# An antibody Fv against a DUF971 domain-containing protein

This site on a DUF971 domain-containing protein from Alphaproteobacteria mixes glutamates and histidines with aromatic side chains, across helices, a strand and loops. A binder has to cover the nonpolar surface while leaving the polar groups either paired or open to water. The structures and binding effects described here are all computed predictions, and none has been measured.

Target sequence: MSSTYQSFRIEWQGIRIEIRWAPNWTNSSKYPVAHLELISDGRVKLPVTETGYRSHFTSREAVEEHGGPVAFAIAWLDHEAQSETWQCHVDQGKQLSLF

Starting Fv: VH: EVQLLESGGGLVQPGGSLRLSCAASGFIFDLYDMNWVRQAPGKGLEWVSSIKRMGGDTYYADSLKGRFTISRDNSKNTLYLQMNSLRAEDTAVYYCARQSLLRLSIWGQGTLVTVSS VL: QSVLTQPPSASGTPGQRVTISCTGTSSNVARLASVSWYQQLPGTAPKLLIYGNSKRASGVPNRFSGSKSGTSASLAISGLRSEDFADYYCGTKIAGSGIFVFGGGTRLEIK

Predicted starting complex, target first:
Amino acid sequence: MSSTYQSFRIEWQGIRIEIRWAPNWTNSSKYPVAHLELISDGRVKLPVTETGYRSHFTSREAVEEHGGPVAFAIAWLDHEAQSETWQCHVDQGKQLSLF
Amino acid sequence: EVQLLESGGGLVQPGGSLRLSCAASGFIFDLYDMNWVRQAPGKGLEWVSSIKRMGGDTYYADSLKGRFTISRDNSKNTLYLQMNSLRAEDTAVYYCARQSLLRLSIWGQGTLVTVSS
Amino acid sequence: QSVLTQPPSASGTPGQRVTISCTGTSSNVARLASVSWYQQLPGTAPKLLIYGNSKRASGVPNRFSGSKSGTSASLAISGLRSEDFADYYCGTKIAGSGIFVFGGGTRLEIK
Repeated sequence: MSSTYQSFRIEWQGIRIEIRWAPNWTNSSKYPVAHLELISDGRVKLPVTETGYRSHFTSREAVEEHGGPVAFAIAWLDHEAQSETWQCHVDQGKQLSLF
Repeated sequence: EVQLLESGGGLVQPGGSLRLSCAASGFIFDLYDMNWVRQAPGKGLEWVSSIKRMGGDTYYADSLKGRFTISRDNSKNTLYLQMNSLRAEDTAVYYCARQSLLRLSIWGQGTLVTVSS
Repeated sequence: QSVLTQPPSASGTPGQRVTISCTGTSSNVARLASVSWYQQLPGTAPKLLIYGNSKRASGVPNRFSGSKSGTSASLAISGLRSEDFADYYCGTKIAGSGIFVFGGGTRLEIK
């Protein structure tokens, strides 16, 4: 049976992101596996991916307890954006945009 | 019921080795990054090590200086900590913890490691 | 060393409200984007109490609440009861790594 994905589109720090969410990626009855995908517009870098695509298998409950796939993804991105690597990436982008 | 059960603790002399195990049940082990956290008697929590869900990436507290190795066997739902060159300051209760994204959601009851001459 | 600072102790009387702070002290955690709180009752393992700054773990009473403002997170416990005597730890994952850090812990005394 193929998985059914919901799609959400957000803007995060000026980057458009598609969030794809399959709460029943498997039909396992006891421990359902869920799947979350983050896909940046133009495949630009995100704090959680160098390639603009991030796949994350997880329990459905973990994402739903967080308030759903959008809230979960934003919390994840906001947290990982604190890294020095990401801050340096953002600063370099600002310098380039002066040209 | 989600459970984590640590074993393998005990009394060991300085310079000795121990291997801790953590048996997981009640959830799909392969979906979760796993962690070891220790607590010396009367002290606070100290994170020790983590391993990514597929066993590729591992992380260690700087204080360990390569003496400990975390590993997992997903076919046995088991997390391991190999501890070598043990020192008195390694005396602690060692907890196994399941990671849900940014938090340690489930904890075992711990196993005591005592390093003493 | 520690990147999260907590007061070593707090106290209150039954029925009162108490607040425990957790402040980031390094560049990697100064903004505290996602803080979790752990309760450790005497002689027991820690358990997750609060995550994502303000979300309660399953089974946690709503008299426990969390919040964040800037570089500081807070755990608030209202309607204090004698069973709230415990050590409370804040914790966070270091961004860009698999490393976790904990605060030093706060011992809550109920008078």

Numbering is sequential along each chain, not by an antibody scheme. Binder residues are marked VH or VL, and unmarked residues belong to the target. Each candidate is compared with the parent sequence, the best design up to that point.

## The VL loops and target residues His79 to Ser83

Predicted affinity following VL A95S turns out lower, and the parent sequence stands. In CDR-L3, VL Ala95 rests against target Glu80, Gln82 and Ser83. The serine lies against His79, Glu80 and Gln82 instead, while VL Arg31 gains a contact with Gln82. The new hydroxyl finds no hydrogen bond to the target, so it may lose water without compensation.

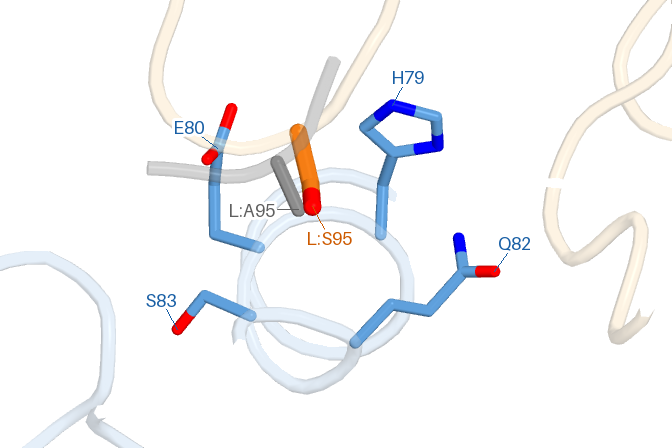
VL A95S is shown with the old side chain in gray, the new one in orange, and target His79, Glu80, Gln82 and Ser83 in blue. These views use one predicted model apiece and draw its polar contacts as dashes; the text goes by what most predictions agree on, which may be fewer bonds.

Against the parent sequence, VL A33G is predicted to give a better binder, and it is carried forward. This CDR-L1 alanine sits against target His79, whereas glycine only grazes His79 and Gln82. Reduced contact does not explain the gain, although removing the methyl group might let the loop settle more comfortably beside the helix.

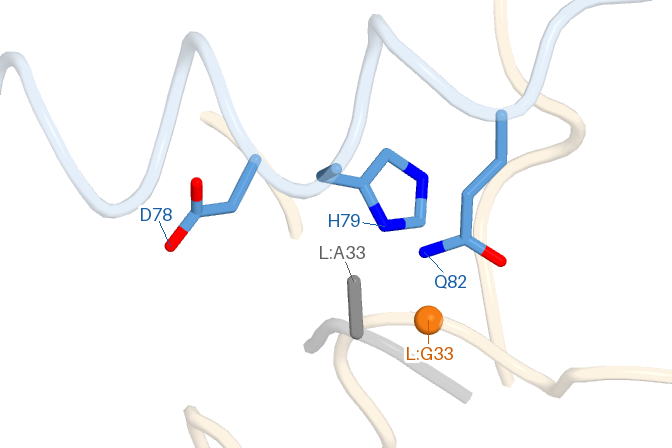
VL A33G is shown with target Asp78, His79 and Gln82.

The computed effect of VL A95G on binding is strongly unfavorable, and alanine stays. In the new parent sequence, VL Ala95 nestles among target His79, Glu80, Gln82 and Ser83, but glycine merely brushes His79 and Gln82. The pose shifts: VL Ser34 and VL Lys93 lose their backbone hydrogen bonds to His79, and VH Leu31 trades Val33 for Ser59. New hydrogen bonds, from VH Arg53 to His56 and from VL Lys55 to the His66 backbone, do not make up the loss. Together with the serine result, this suggests that a plain methyl group here helps seat VL on the helix.

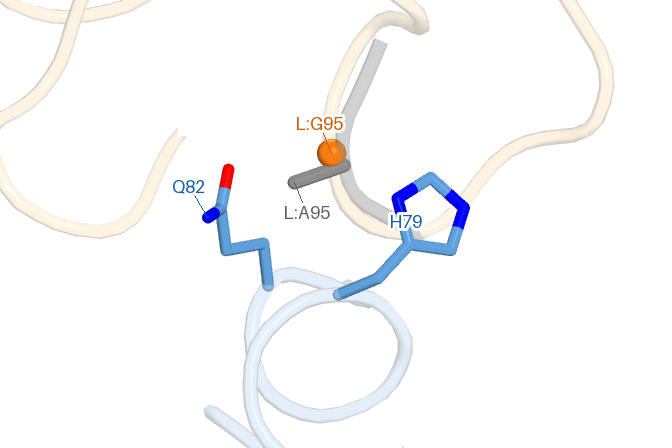
VL A95G is shown with target His79 and Gln82, the old binder superimposed on the new pose.

## The VH loops and target residues Phe57 to His66

If VH R103H is made, the Fv is expected to bind better, and this replacement joins VL A33G in the parent sequence. The CDR-H3 arginine forms a salt bridge with target Glu65 and a hydrogen bond to His66. Histidine makes only a hydrogen bond to Glu65, but VH Ser100 now bonds to that glutamate too, and VH Leu31 and VH Tyr32 close against Ser59. The shorter side chain may allow its neighbors a closer fit that is worth more than the salt bridge.

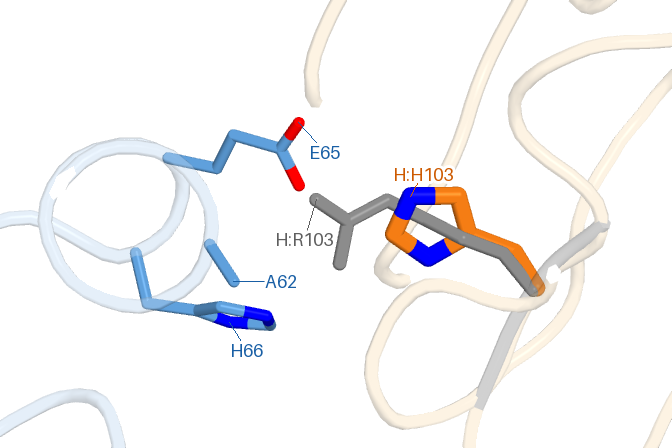
VH R103H is shown with target Ala62, Glu65 and His66.

Modelled affinity following VH L31G is far lower, so leucine is retained. From CDR-H1, it covers target Val33, Phe57, Thr58 and Ser59. Glycine keeps only marginal contact with Thr58 and Ser59, though VH Arg53 comes to lie against Phe57. The likely cost is the loss of buried nonpolar surface over the strand and its adjoining loops.

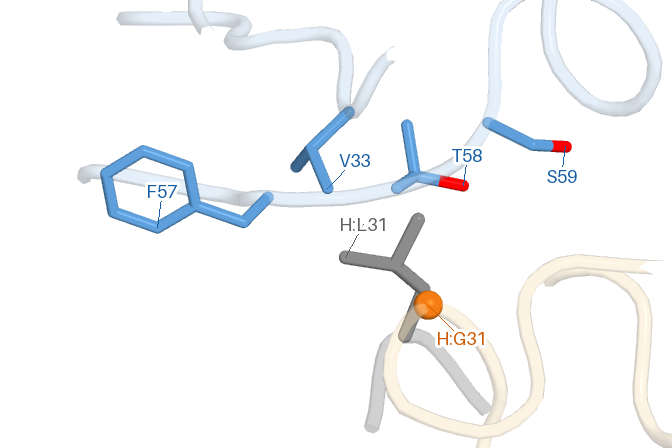
VH L31G is shown with target Val33, Phe57, Thr58 and Ser59.

## Around target Glu65 and Glu80

Relative to the parent sequence, VL Y51F is predicted to leave binding about the same, and it is not adopted. This framework tyrosine leans on target Glu65 and hydrogen-bonds to its backbone. Phenylalanine lacks the hydroxyl for that bond but contacts both Glu65 and His66. Either the bond contributes little or the added ring contact offsets it.

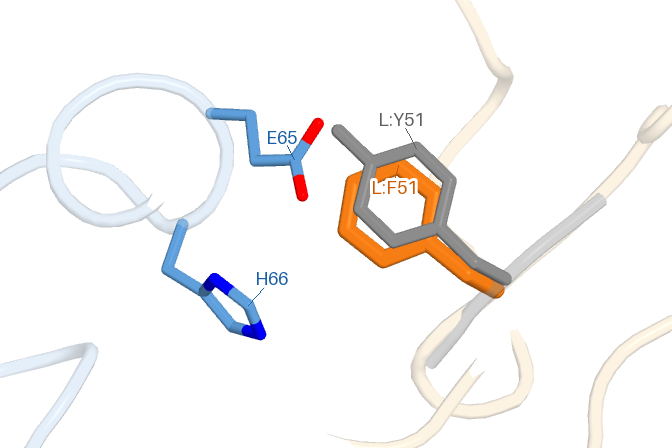
VL Y51F is shown with target Glu65 and His66.

The predicted effect of VL S97G is essentially null, and serine remains. This CDR-L3 serine has no persistent contact with the target, and glycine only just reaches Glu80, so little is gained or lost at the interface.

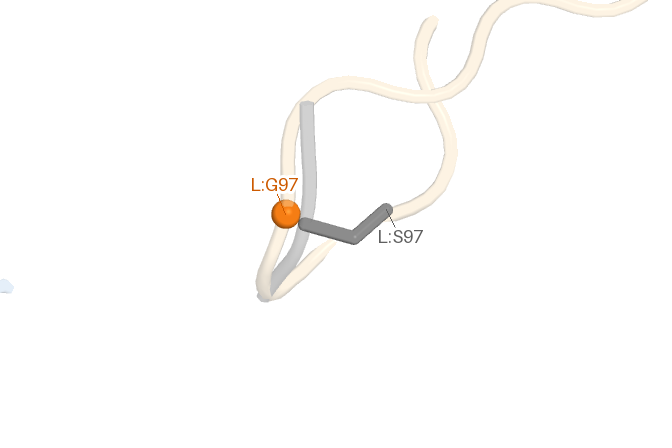
VL S97G is shown with no target residue near enough to draw.

With VH S100R, the Fv is expected to bind much worse, and the candidate is set aside. The CDR-H3 serine hydrogen-bonds to target Glu65. Arginine forms salt bridges with Glu61 and Glu65 and lies against Ala62, an apparently good match for an acidic patch. However, VH Leu31 and VH Tyr32 lose their packing with Ser59, and VH Arg53 loses its hydrogen bond to the Phe57 backbone. The long side chain probably gains its ion pairs by displacing the neighboring loops.

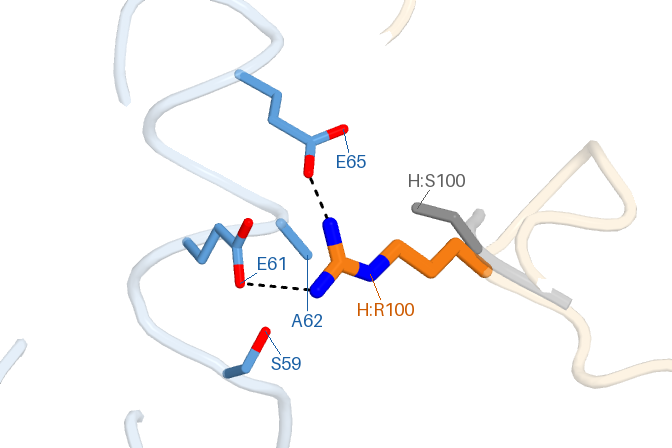
VH S100R is shown with target Ser59, Glu61, Ala62 and Glu65.

Computed affinity following VL K93Y is roughly unchanged, and the parent sequence keeps lysine. This CDR-L3 residue lies along target His79, makes a backbone hydrogen bond to it and forms a salt bridge with Glu80. Tyrosine preserves only the backbone bond. Elsewhere, VH Asp30 gains a hydrogen bond to target Tyr31, and VH Leu31 loses contact with Phe57. The salt bridge appears dispensable, although these other changes could mask its contribution.

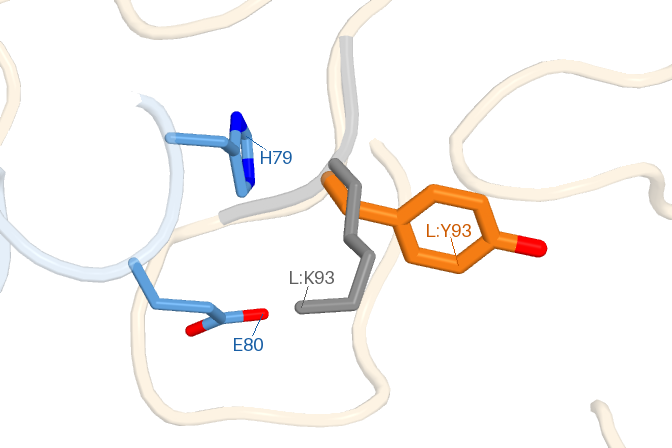
VL K93Y is shown with target His79 and Glu80.

Against the parent sequence, VL Y51R is predicted to give a comparable binder and is not carried forward. Arginine reproduces both of the tyrosine's interactions, resting on target Glu65 and hydrogen-bonding to its backbone. No salt bridge forms, which may be why the added charge brings no evident benefit.

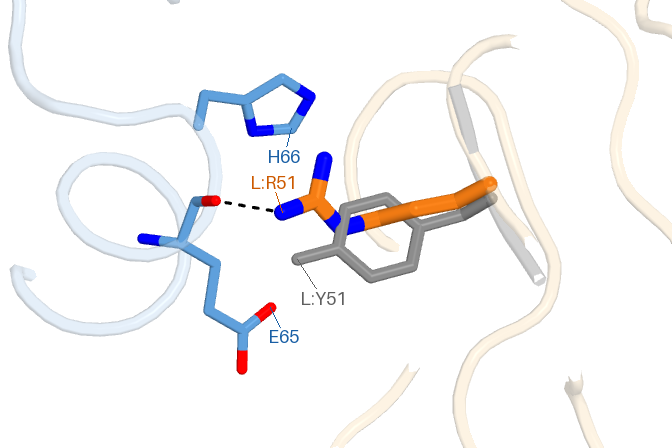
VL Y51R is shown with target Glu65 and His66.

The modelled effect of VL G96Y on binding is about neutral, so glycine stays. This CDR-L3 position hydrogen-bonds to target Glu80 through its own backbone, which tyrosine also does. VH Asp30 gains a hydrogen bond to target Tyr31, while VL Ala95 loses contact with His79. There seems to be room for the ring, but it adds no lasting contact.

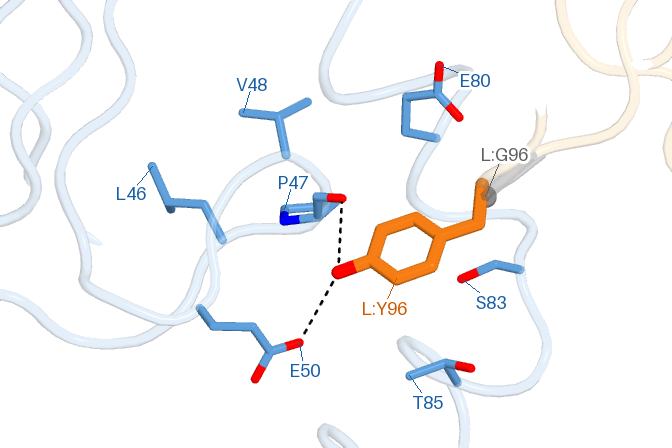
VL G96Y is shown with target Leu46, Pro47, Val48, Glu50, Glu80, Ser83 and Thr85.

If VL Y51W is made, the Fv is expected to bind about equally well, and the parent sequence again stands. Like phenylalanine, tryptophan gives up the bond to the target Glu65 backbone and lies against Glu65 and His66. VH Asp30 gains a bond to target Tyr31, and VH Leu31 comes away from Phe57. Every residue tried at this framework position keeps contact with Glu65, which may matter more than the hydrogen bond.

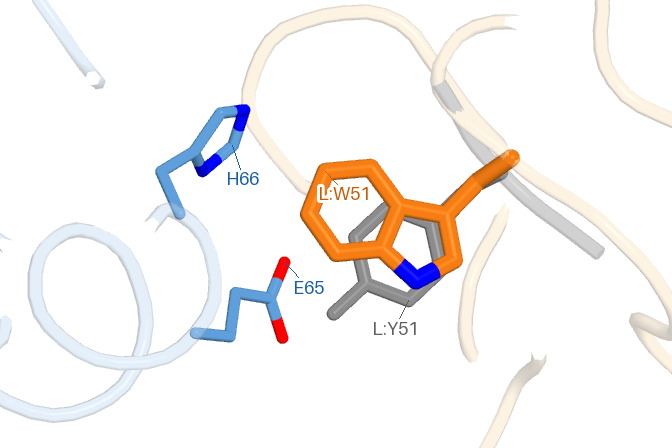
VL Y51W is shown with target Glu65 and His66.

## CDR-H1 at target Ser59

Predicted affinity following VH Y32F turns out lower, and tyrosine is kept. The tyrosine both hydrogen-bonds to target Ser59 and presses against it, whereas phenylalanine scarcely reaches it. VH Leu31 also loses Ser59, and VH Ser100 and VH His103 lose their hydrogen bonds to Glu65. This hydroxyl therefore seems to help position both CDR-H1 and CDR-H3, in contrast to the expendable hydroxyl of VL Tyr51.

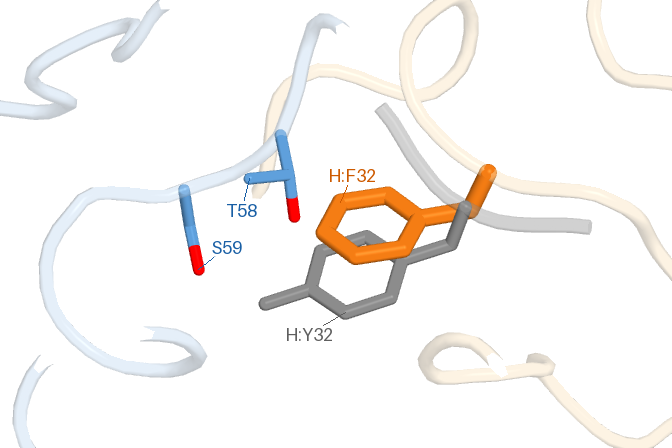
VH Y32F is shown with target Thr58 and Ser59.

## CDR-L3 beside target Glu80

Compared with the parent sequence, VL G96N is predicted to leave binding much as it is, and it is not adopted. Asparagine keeps the glycine's backbone hydrogen bond to target Glu80, while VL Ala95 loses contact with His79. As with tyrosine here, the interaction appears to depend on the main chain.

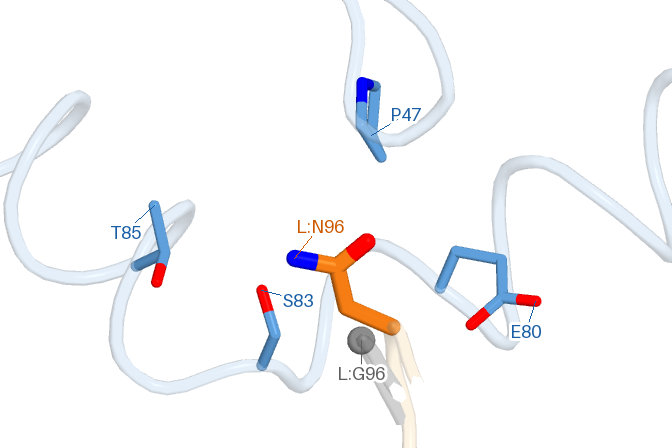
VL G96N is shown with target Pro47, Glu80, Ser83 and Thr85.

The computed effect of VL S97N is negligible, and serine remains. Neither residue holds a contact with the target, which agrees with the tolerance of glycine at this position.

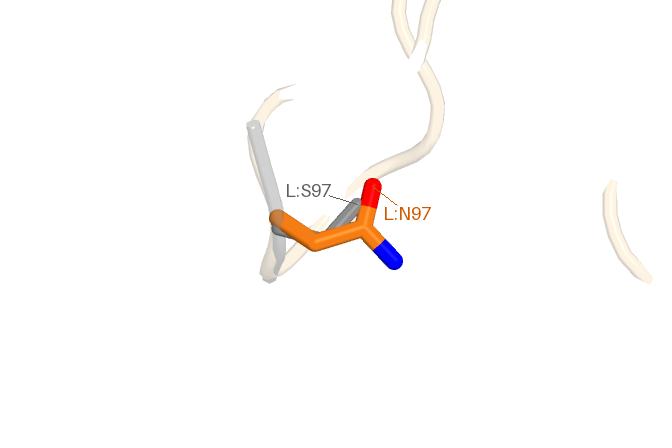
VL S97N is shown with no target residue near enough to draw.

## The assembled interface

The best design is VL A33G + VH R103H. It is predicted to bind far better than the starting Fv, and its interface is modelled with confidence.

Final Fv: VH: EVQLLESGGGLVQPGGSLRLSCAASGFIFDLYDMNWVRQAPGKGLEWVSSIKRMGGDTYYADSLKGRFTISRDNSKNTLYLQMNSLRAEDTAVYYCARQSLLHLSIWGQGTLVTVSS VL: QSVLTQPPSASGTPGQRVTISCTGTSSNVARLGSVSWYQQLPGTAPKLLIYGNSKRASGVPNRFSGSKSGTSASLAISGLRSEDFADYYCGTKIAGSGIFVFGGGTRLEIK

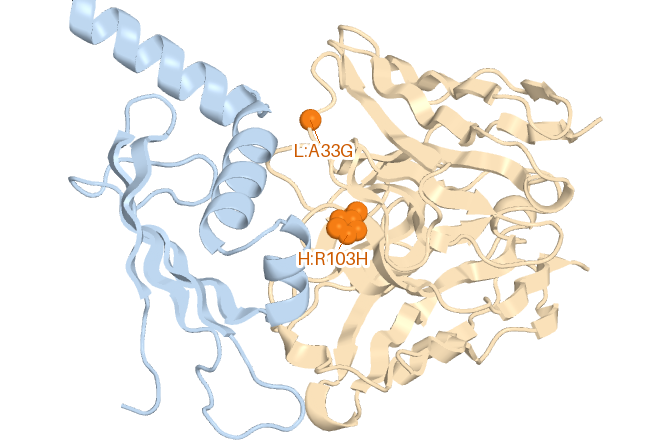
The final complex is shown with the target in pale blue, the Fv in pale orange, and the replacements VL A33G + VH R103H as orange spheres.

On VH, the predictions favor a nonpolar side chain such as VH Leu31 over target Val33 and Phe57, and the hydroxyl of VH Tyr32 at Ser59. At Glu65 they favor compact hydrogen-bonding partners, VH Ser100 and VH His103, over arginine. VH Leu101 covers His66, Phe72 and Trp76, while VH Ile28, VH Arg53 and VH Leu102 meet target Tyr31, the Phe57 backbone and His79, respectively. No candidate tests these last positions.

On VL, the predictions favor VL Gly33 and VL Ala95 beside the His79 helix, where VL Ser34, VL Lys93 and VL Gly96 supply backbone hydrogen bonds. VL positions 51, 93, 96 and 97 tolerate the replacements tried, without gain. The changes to avoid are stripping the side chain from VH Leu31, removing the hydroxyl of VH Tyr32, exchanging VL Ala95 for glycine or serine, and adding salt bridges at the expense of the surrounding fit.